A Lecture on a Nanobody and the Rim of Mannose-6-Phosphate Isomerase

What should a binder do with an arginine that stands among strands and loops, with acidic residues close by on the same surface? That arginine belongs to our target, a bacterial mannose-6-phosphate isomerase, or perhaps one domain of it. The enzyme interconverts mannose-6-phosphate and fructose-6-phosphate.

The target sequence is: MTINTELEIGHRPWGRYEVLSVKEGYKVKRIIVVPKGKLSLQLHQYRSEHWVVVAGEAAVTNGEETLILTVNQSTYIPKQTKHRLENTTDHELVIIEVQLGSYLGEDDIVRYEDVYDRIGQNN

The binder is a nanobody, numbered sequentially along the chain, and it begins as: QVQLVESGGGVVQPGRSLRLSCAASGSTFRIFYMGWYRQAPGKQRELVASITSRLGIINYADSVKGRFTISRDNSKNTMYLQMNSLKPEDTAVYYCYADVYILSESGVKSEYDYWGQGTQVTVSS

The structures are models, and every effect described here was computed from the interface, not measured at the bench.

The arginine is R12 of the target. In the starting model, the binder's D99, in CDR3, forms salt bridges with R12 and with the target's R111. Elsewhere in CDR3, K109 and E111 pair backbone to backbone with the target strand around I9. CDR1 and CDR2 lie over the target's loop from E106 to I109. We change a few binder residues at a time and compare each variant with the template, the best design so far.

What happens if CDR1 takes F32→P, CDR2 takes R54→I and CDR3 takes E111→S, all in one step? The triple mutant is a better predicted binder, and it becomes the template. E111 sat close to the target's E8 and E106, like charge near like charge. S111 keeps the backbone pairing with I9 and H11 and adds a hydrogen bond to R12. Removing that repulsion probably helps, though the binder also shifts its pose and the other two mutations may contribute. P32 still touches D107, and I54 keeps its backbone hydrogen bond there.

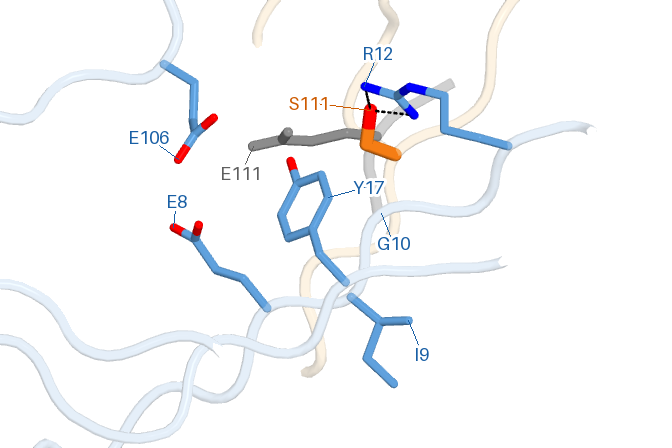
E111→S beside the target's E8, R12, Y17 and E106, with the old side chain in gray, the new one in orange and the target's residues in blue. Each close-up shows one of several predicted models, with close polar atoms joined by dashes; some don't hold up in repeat predictions, and the text doesn't count them.

Could larger aromatic side chains in CDR3 reach more of the target? Take Y101→W with D113→Y. Predicted affinity falls, and the template stays. Y113 gains a wide set of contacts, from H11 and R12 to G120, Q121 and N122. Meanwhile W101 loses the hydrogen bond that Y101 made to Y17 and keeps only a faint touch on E8, and I54 loses its backbone hydrogen bond to D107. Perhaps the new contacts do not repay the lost polar ones.

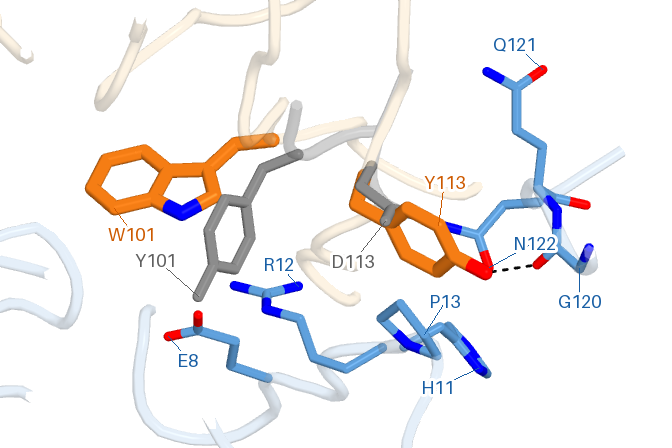
D113→Y and Y101→W near the target's E8, R12, P13 and Q121.

How much do modest changes of shape matter? This step combines L55→I in CDR2 with D99→E and Y112→W in CDR3. The variant ranks lower than the template, which is kept. Yet the mutated positions hold nearly everything: I55 still covers Y46, Y103, D107 and D108, E99 still bridges R12 and R111, and W112 still rests on H11. The visible losses lie nearby, where Y101 gives up its hydrogen bond to Y17 and K109 its salt bridge with E6. The contacts offer no clear culprit among the three.

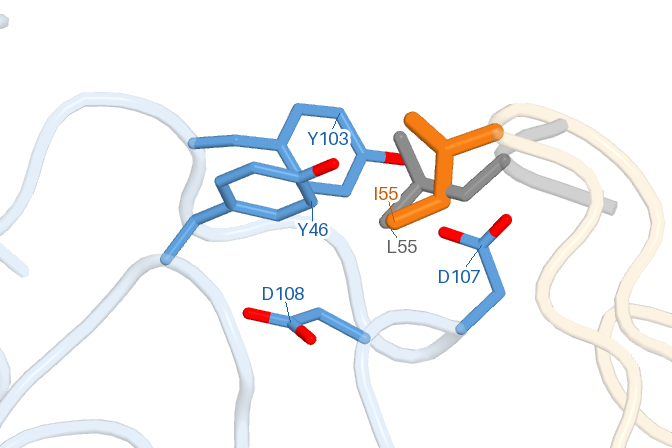
L55→I against the target's Y46, Y103, D107 and D108.

And if histidine enters twice, as T52→H in CDR2 and Y112→H in CDR3, alongside D99→E? The step is predicted to weaken binding greatly, so nothing is carried forward. In the template, T52 hydrogen-bonds to the backbone of D107 and Y112 lies against H11. For the variant, the model cannot settle on a trustworthy placement, so there are no new contacts to interpret and the cause stays open.

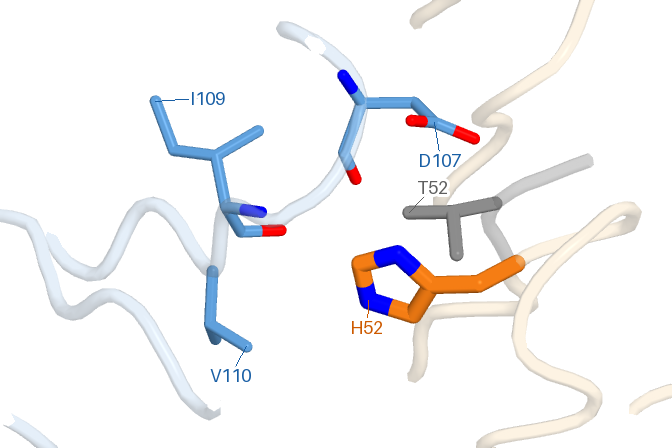
T52→H near the target's D107, I109 and V110.

If a negative charge was awkward at position 111, would a positive one suit it? Try S111→R together with Y97→F, both in CDR3. Predicted affinity falls steeply, and the template holds. R111 of the binder does form a salt bridge with E8, and F97 gains packing on the target's own R111. But the binder's new arginine also sits close to R12, and that repulsion may be part of the cost. The pose shifts as well, and L55 no longer packs on D107.

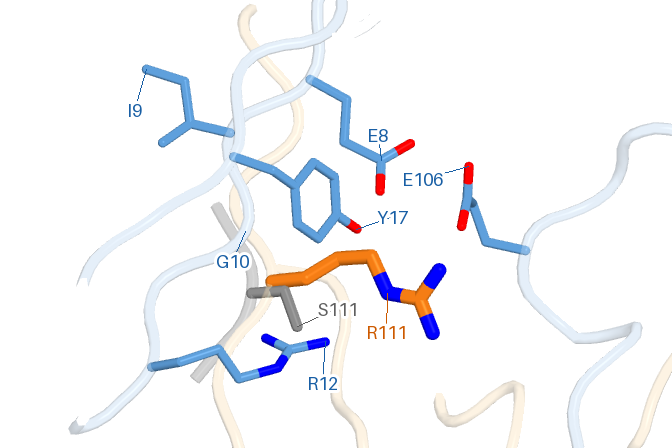
S111→R beside the target's E8, R12, Y17 and E106.

What does D99 contribute, if we shorten it with D99→A and also make I54→S in CDR2? The pair is a far poorer predicted binder, and the template is unchanged. D99 had bridged both R12 and R111. Alanine has no charge to offer them, which may well explain much of the drop. No reliable pose emerges, however, and I54→S changes at the same time, so the blame cannot be divided.

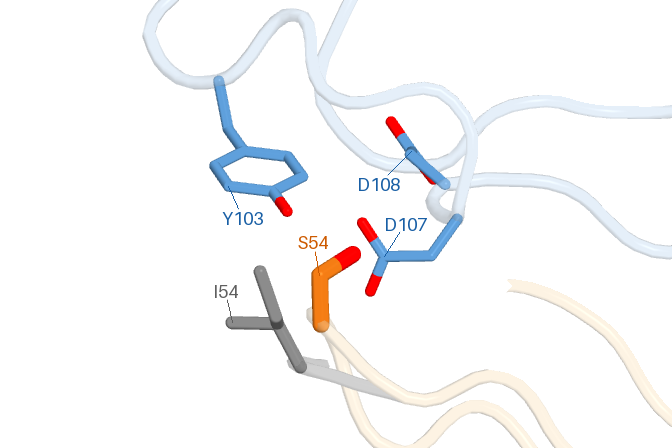
I54→S near the target's Y103, D107 and D108, with the variant laid onto the earlier design's pose.

Would arginines be welcome beside so many acidic residues? Consider I54→R in CDR2 with Y101→R in CDR3. The double mutant ranks lower, and the template remains. R101 does gain a salt bridge with E8, and R54 packs on Y103 while keeping its backbone hydrogen bond to D107. Against that, T52 loses its hydrogen bond to the D107 backbone, and L55 loses its packing on the same residue. One possible reading is that the added charge pairs cost some of the CDR2 fit.

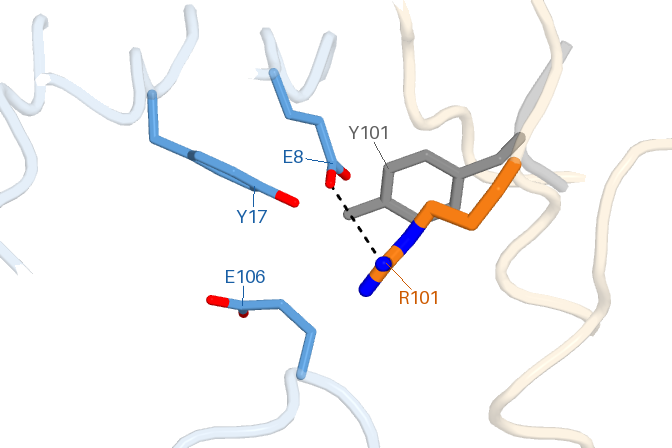
Y101→R beside the target's E8, Y17 and E106.

Can charge help at the end of CDR3? Here Y112→R and D113→E change together. The step is predicted to diminish binding by a large margin, so the template stands. R112 still packs on H11, and E113 gains salt bridges with R12 and R118. But the pose shifts, and K109 loses both its salt bridge with E6 and its backbone pairing with L7. Losing that anchor may outweigh the new charge pairs.

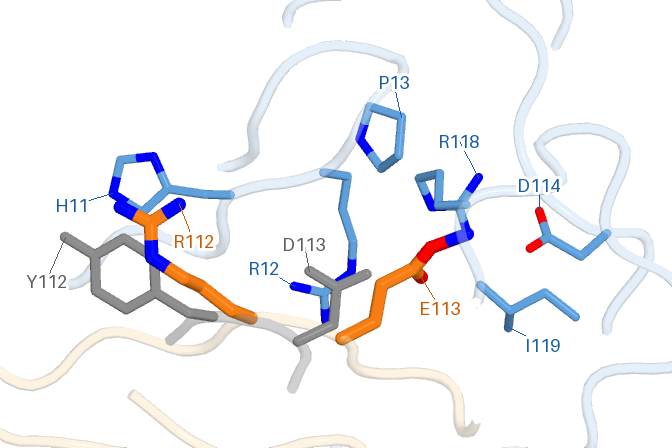
D113→E and Y112→R near the target's H11, R12, P13 and R118.

What if K109 itself is cut back, with K109→A, while S110→R follows it in CDR3 and Y33→L changes CDR1? Predicted binding is much weaker, and the template is retained. K109 had joined E6 through its charge, and alanine cannot do that. Y33 had packed on I109 and R111. Since the model finds no dependable pose, the loss of the lysine's charge is only a plausible contributor.

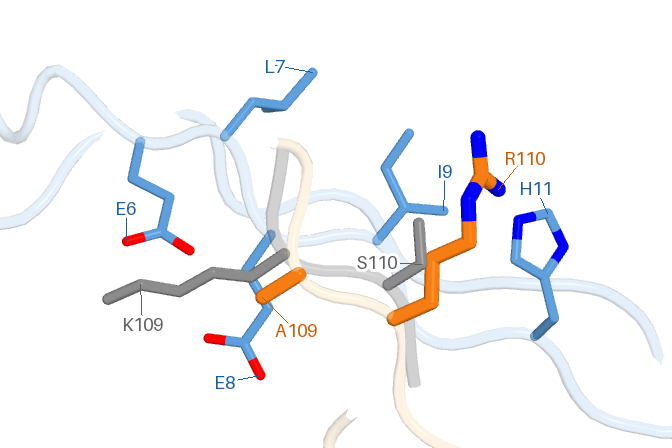
K109→A and S110→R near the target's E6, E8, I9 and H11.

Now keep K109 and put a different residue next to it: S110→Y, with I57→L in CDR2. This variant ranks higher, and both mutations enter the template. S110 scarcely met the target, whereas Y110 packs on I9, and a broad aromatic ring against a greasy isoleucine is a likely source of gain. L57 makes only light contact with Q45, Y46, D107 and D108. Y33 and Y37 regain hydrogen bonds to the backbone of R111, although T52 loses the one to D107.

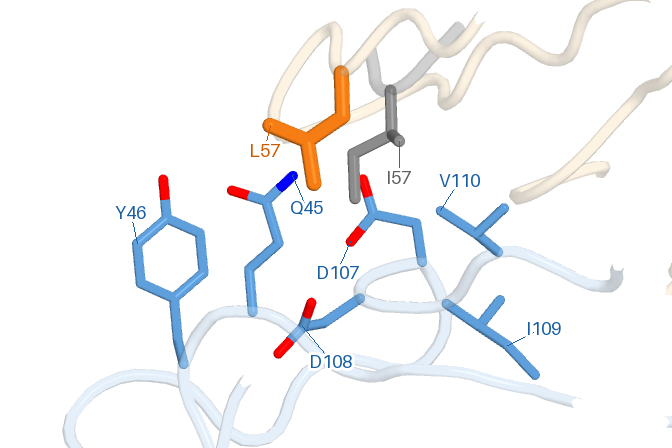
I57→L near the target's Q45, Y46, D107 and D108.

How does the site take a change of character in CDR1 and CDR2, with Y33→D, L55→K and G56→P? Predicted affinity drops sharply, and the template is kept. Y33 had packed on I109 and R111, and L55 had covered Y46, Y103, D107 and D108. Aspartate has no ring to replace the tyrosine's, which may matter. With no credible pose and three mutations, that remains a guess.

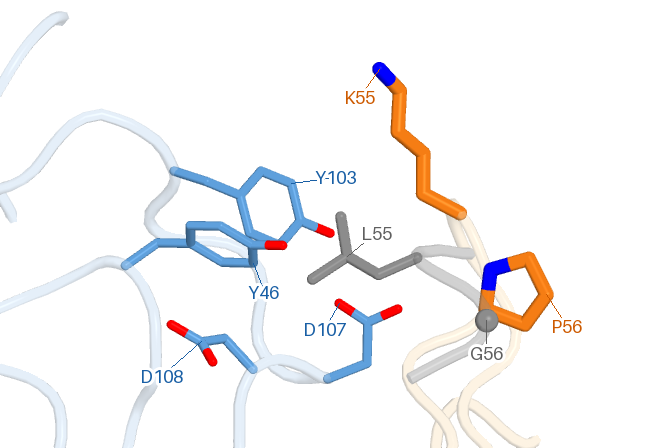
L55→K and G56→P near the target's Y46, Y103, D107 and D108.

Would two small polar side chains serve instead, L57→T in CDR2 and D113→S in CDR3? They make a poorer predicted binder, and the template does not change. T57 keeps only a slight touch on Q45. S113 still packs on R12 but no longer carries a negative charge beside that arginine, a possible reason for the decline. Y101 also loses its hydrogen bond to Y17.

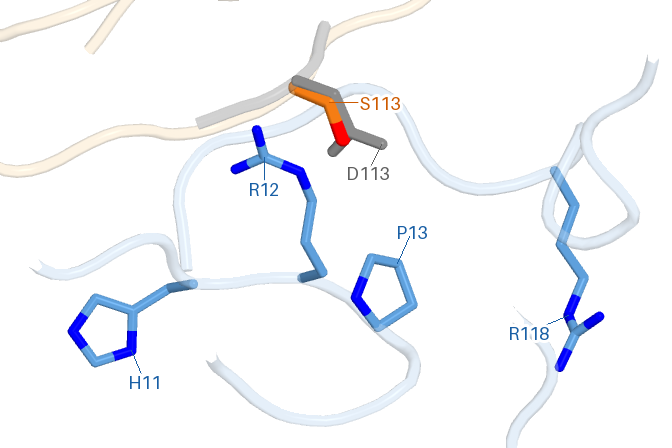
D113→S near the target's H11, R12, P13 and R118.

Are the tyrosines replaceable? This step makes Y33→T in CDR1, and Y110→M and S111→T in CDR3. Binding is predicted to be far weaker, and the template carries on. Two aromatic rings disappear, one that packed on I109 and R111 and one that packed on I9. That loss may explain the result, but the variant has no well-defined pose, and S111→T came along too.

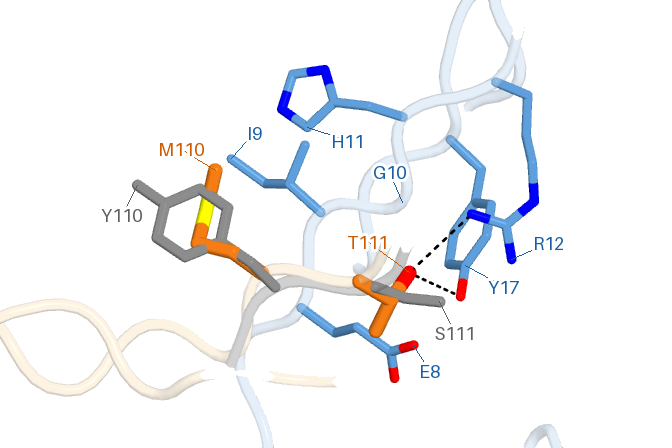
S111→T and Y110→M near the target's E8, I9, H11 and R12.

What of greasy, branched side chains: P32→I in CDR1 and Y112→V in CDR3? The variant ranks far lower, and neither is adopted. I32 packs on E106 and D107 just as P32 did. V112, by contrast, only grazes H11 and R12, and K109 loses its backbone pairing with L7. The missing aromatic ring at 112 is a reasonable suspect.

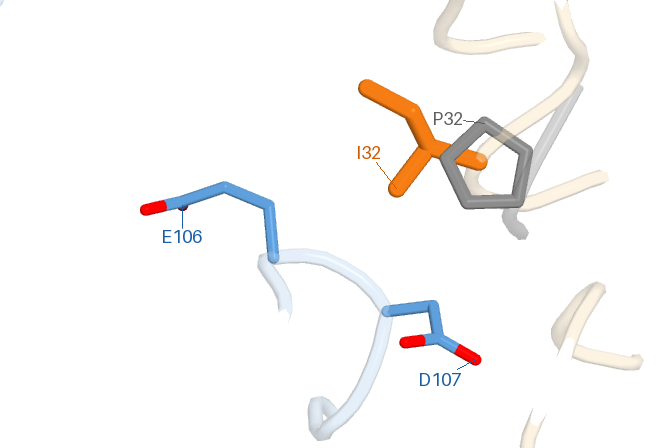
P32→I near the target's E106 and D107.

Could more such residues work elsewhere, with N59→V in CDR2, and Y110→V and S111→L in CDR3? They are predicted to weaken binding severely, and the template remains. V59 still packs on V110. V110 of the binder barely reaches I9, where Y110 had packed. L111 keeps the backbone pairing with I9 and H11 but loses the hydrogen bonds to R12, perhaps because its side chain is nonpolar.

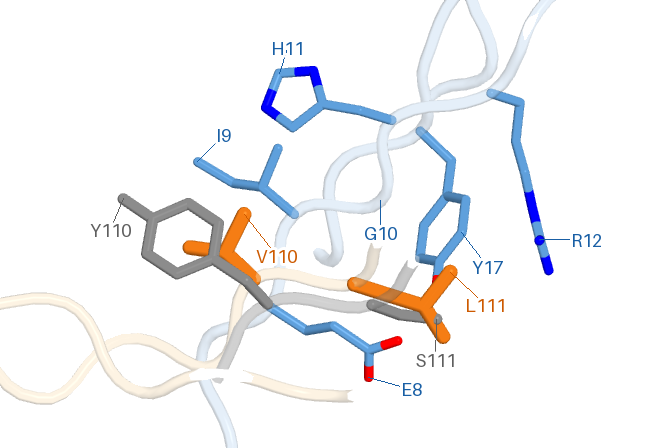
S111→L and Y110→V near the target's E8, I9, H11 and R12.

What if CDR1 gains an acid, P32→E, while CDR3 is trimmed by Y101→A? This is a much poorer predicted binder, so the template stays. E32 comes close to E8, and two negative charges there should repel. A101 leaves no lasting contact, where Y101 had reached E8, Y17 and E106.

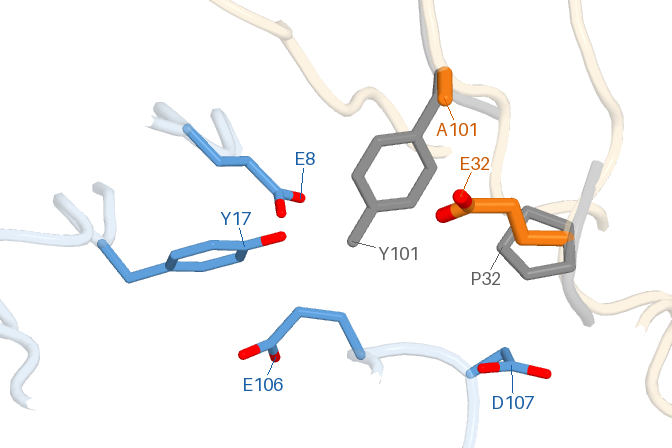
Y101→A and P32→E near the target's E8, Y17, E106 and D107.

And if position 101 is trimmed to a small polar residue instead, Y101→T, with S106→N farther along CDR3? Predicted affinity rises, and both mutations join the template. T101 merely brushes E8, and N106 merely brushes I3. The notable gain is elsewhere: R30 in CDR1 now forms a salt bridge with E8, and this pairing of opposite charges may account for the improvement. T52 recovers its hydrogen bond to the D107 backbone, while Y33 and Y37 lose theirs to R111.

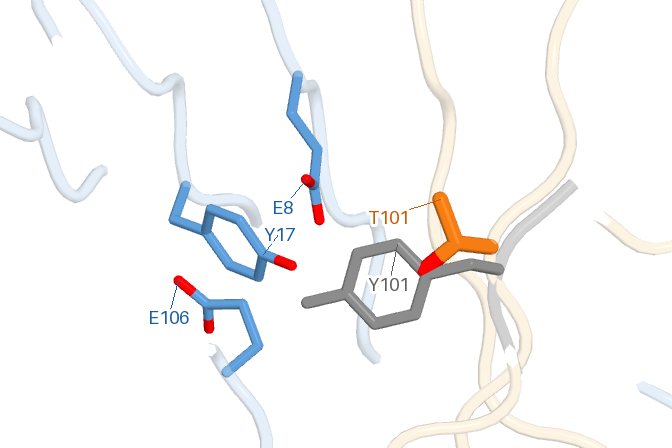
Y101→T beside the target's E8, Y17 and E106.

That last template is the overall best, and it ranks far above the starting design. It carries F32→P, R54→I, I57→L, Y101→T, S106→N, S110→Y and E111→S.

The final sequence is: QVQLVESGGGVVQPGRSLRLSCAASGSTFRIPYMGWYRQAPGKQRELVASITSILGLINYADSVKGRFTISRDNSKNTMYLQMNSLKPEDTAVYYCYADVTILSENGVKYSYDYWGQGTQVTVSS

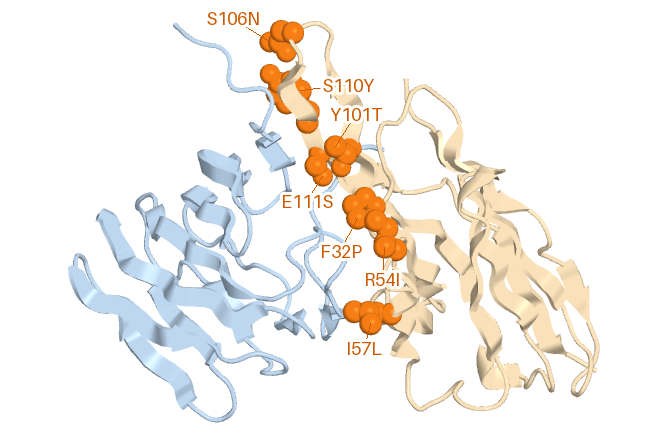
The whole final complex, with the target in pale blue, the binder in pale orange and the side chains that differ from the start as orange spheres.

So what does this target want from a binder? Every step changed at least two residues, so these lessons are what the predictions favor, not the proven worth of single positions.

Facing R12 and R111, they favor a short acid at D99; glutamate kept the bridges but appeared only in poorer variants, and alanine in a far poorer one. Along the target strand from L7 to H11, they favor K109 for its backbone pairing and its charge near E8, an aromatic Y110 on I9, and a small polar S111 that pairs with the strand and reaches R12. Arginine, threonine and leucine at 111 all came with large losses. Y112 suits H11 better than any replacement tried, and D113 beside R12 was never improved upon.

Over the acidic loop, they favor P32, T52 and a greasy L55, with I54 holding D107 through its backbone. Y33 belongs against I109 and R111, since leucine, aspartate and threonine there all came with large losses. At position 101, a small threonine fared well alongside S106→N, while alanine, arginine and tryptophan did not in their own combinations. R30 can then answer E8.

What should a designer avoid? Acids near E8 and E106, extra positive charge near R12, and the loss of the rings at 33, 110 and 112. Be wary, too, of counting new contacts: several variants gained salt bridges or broad packing and still ranked lower.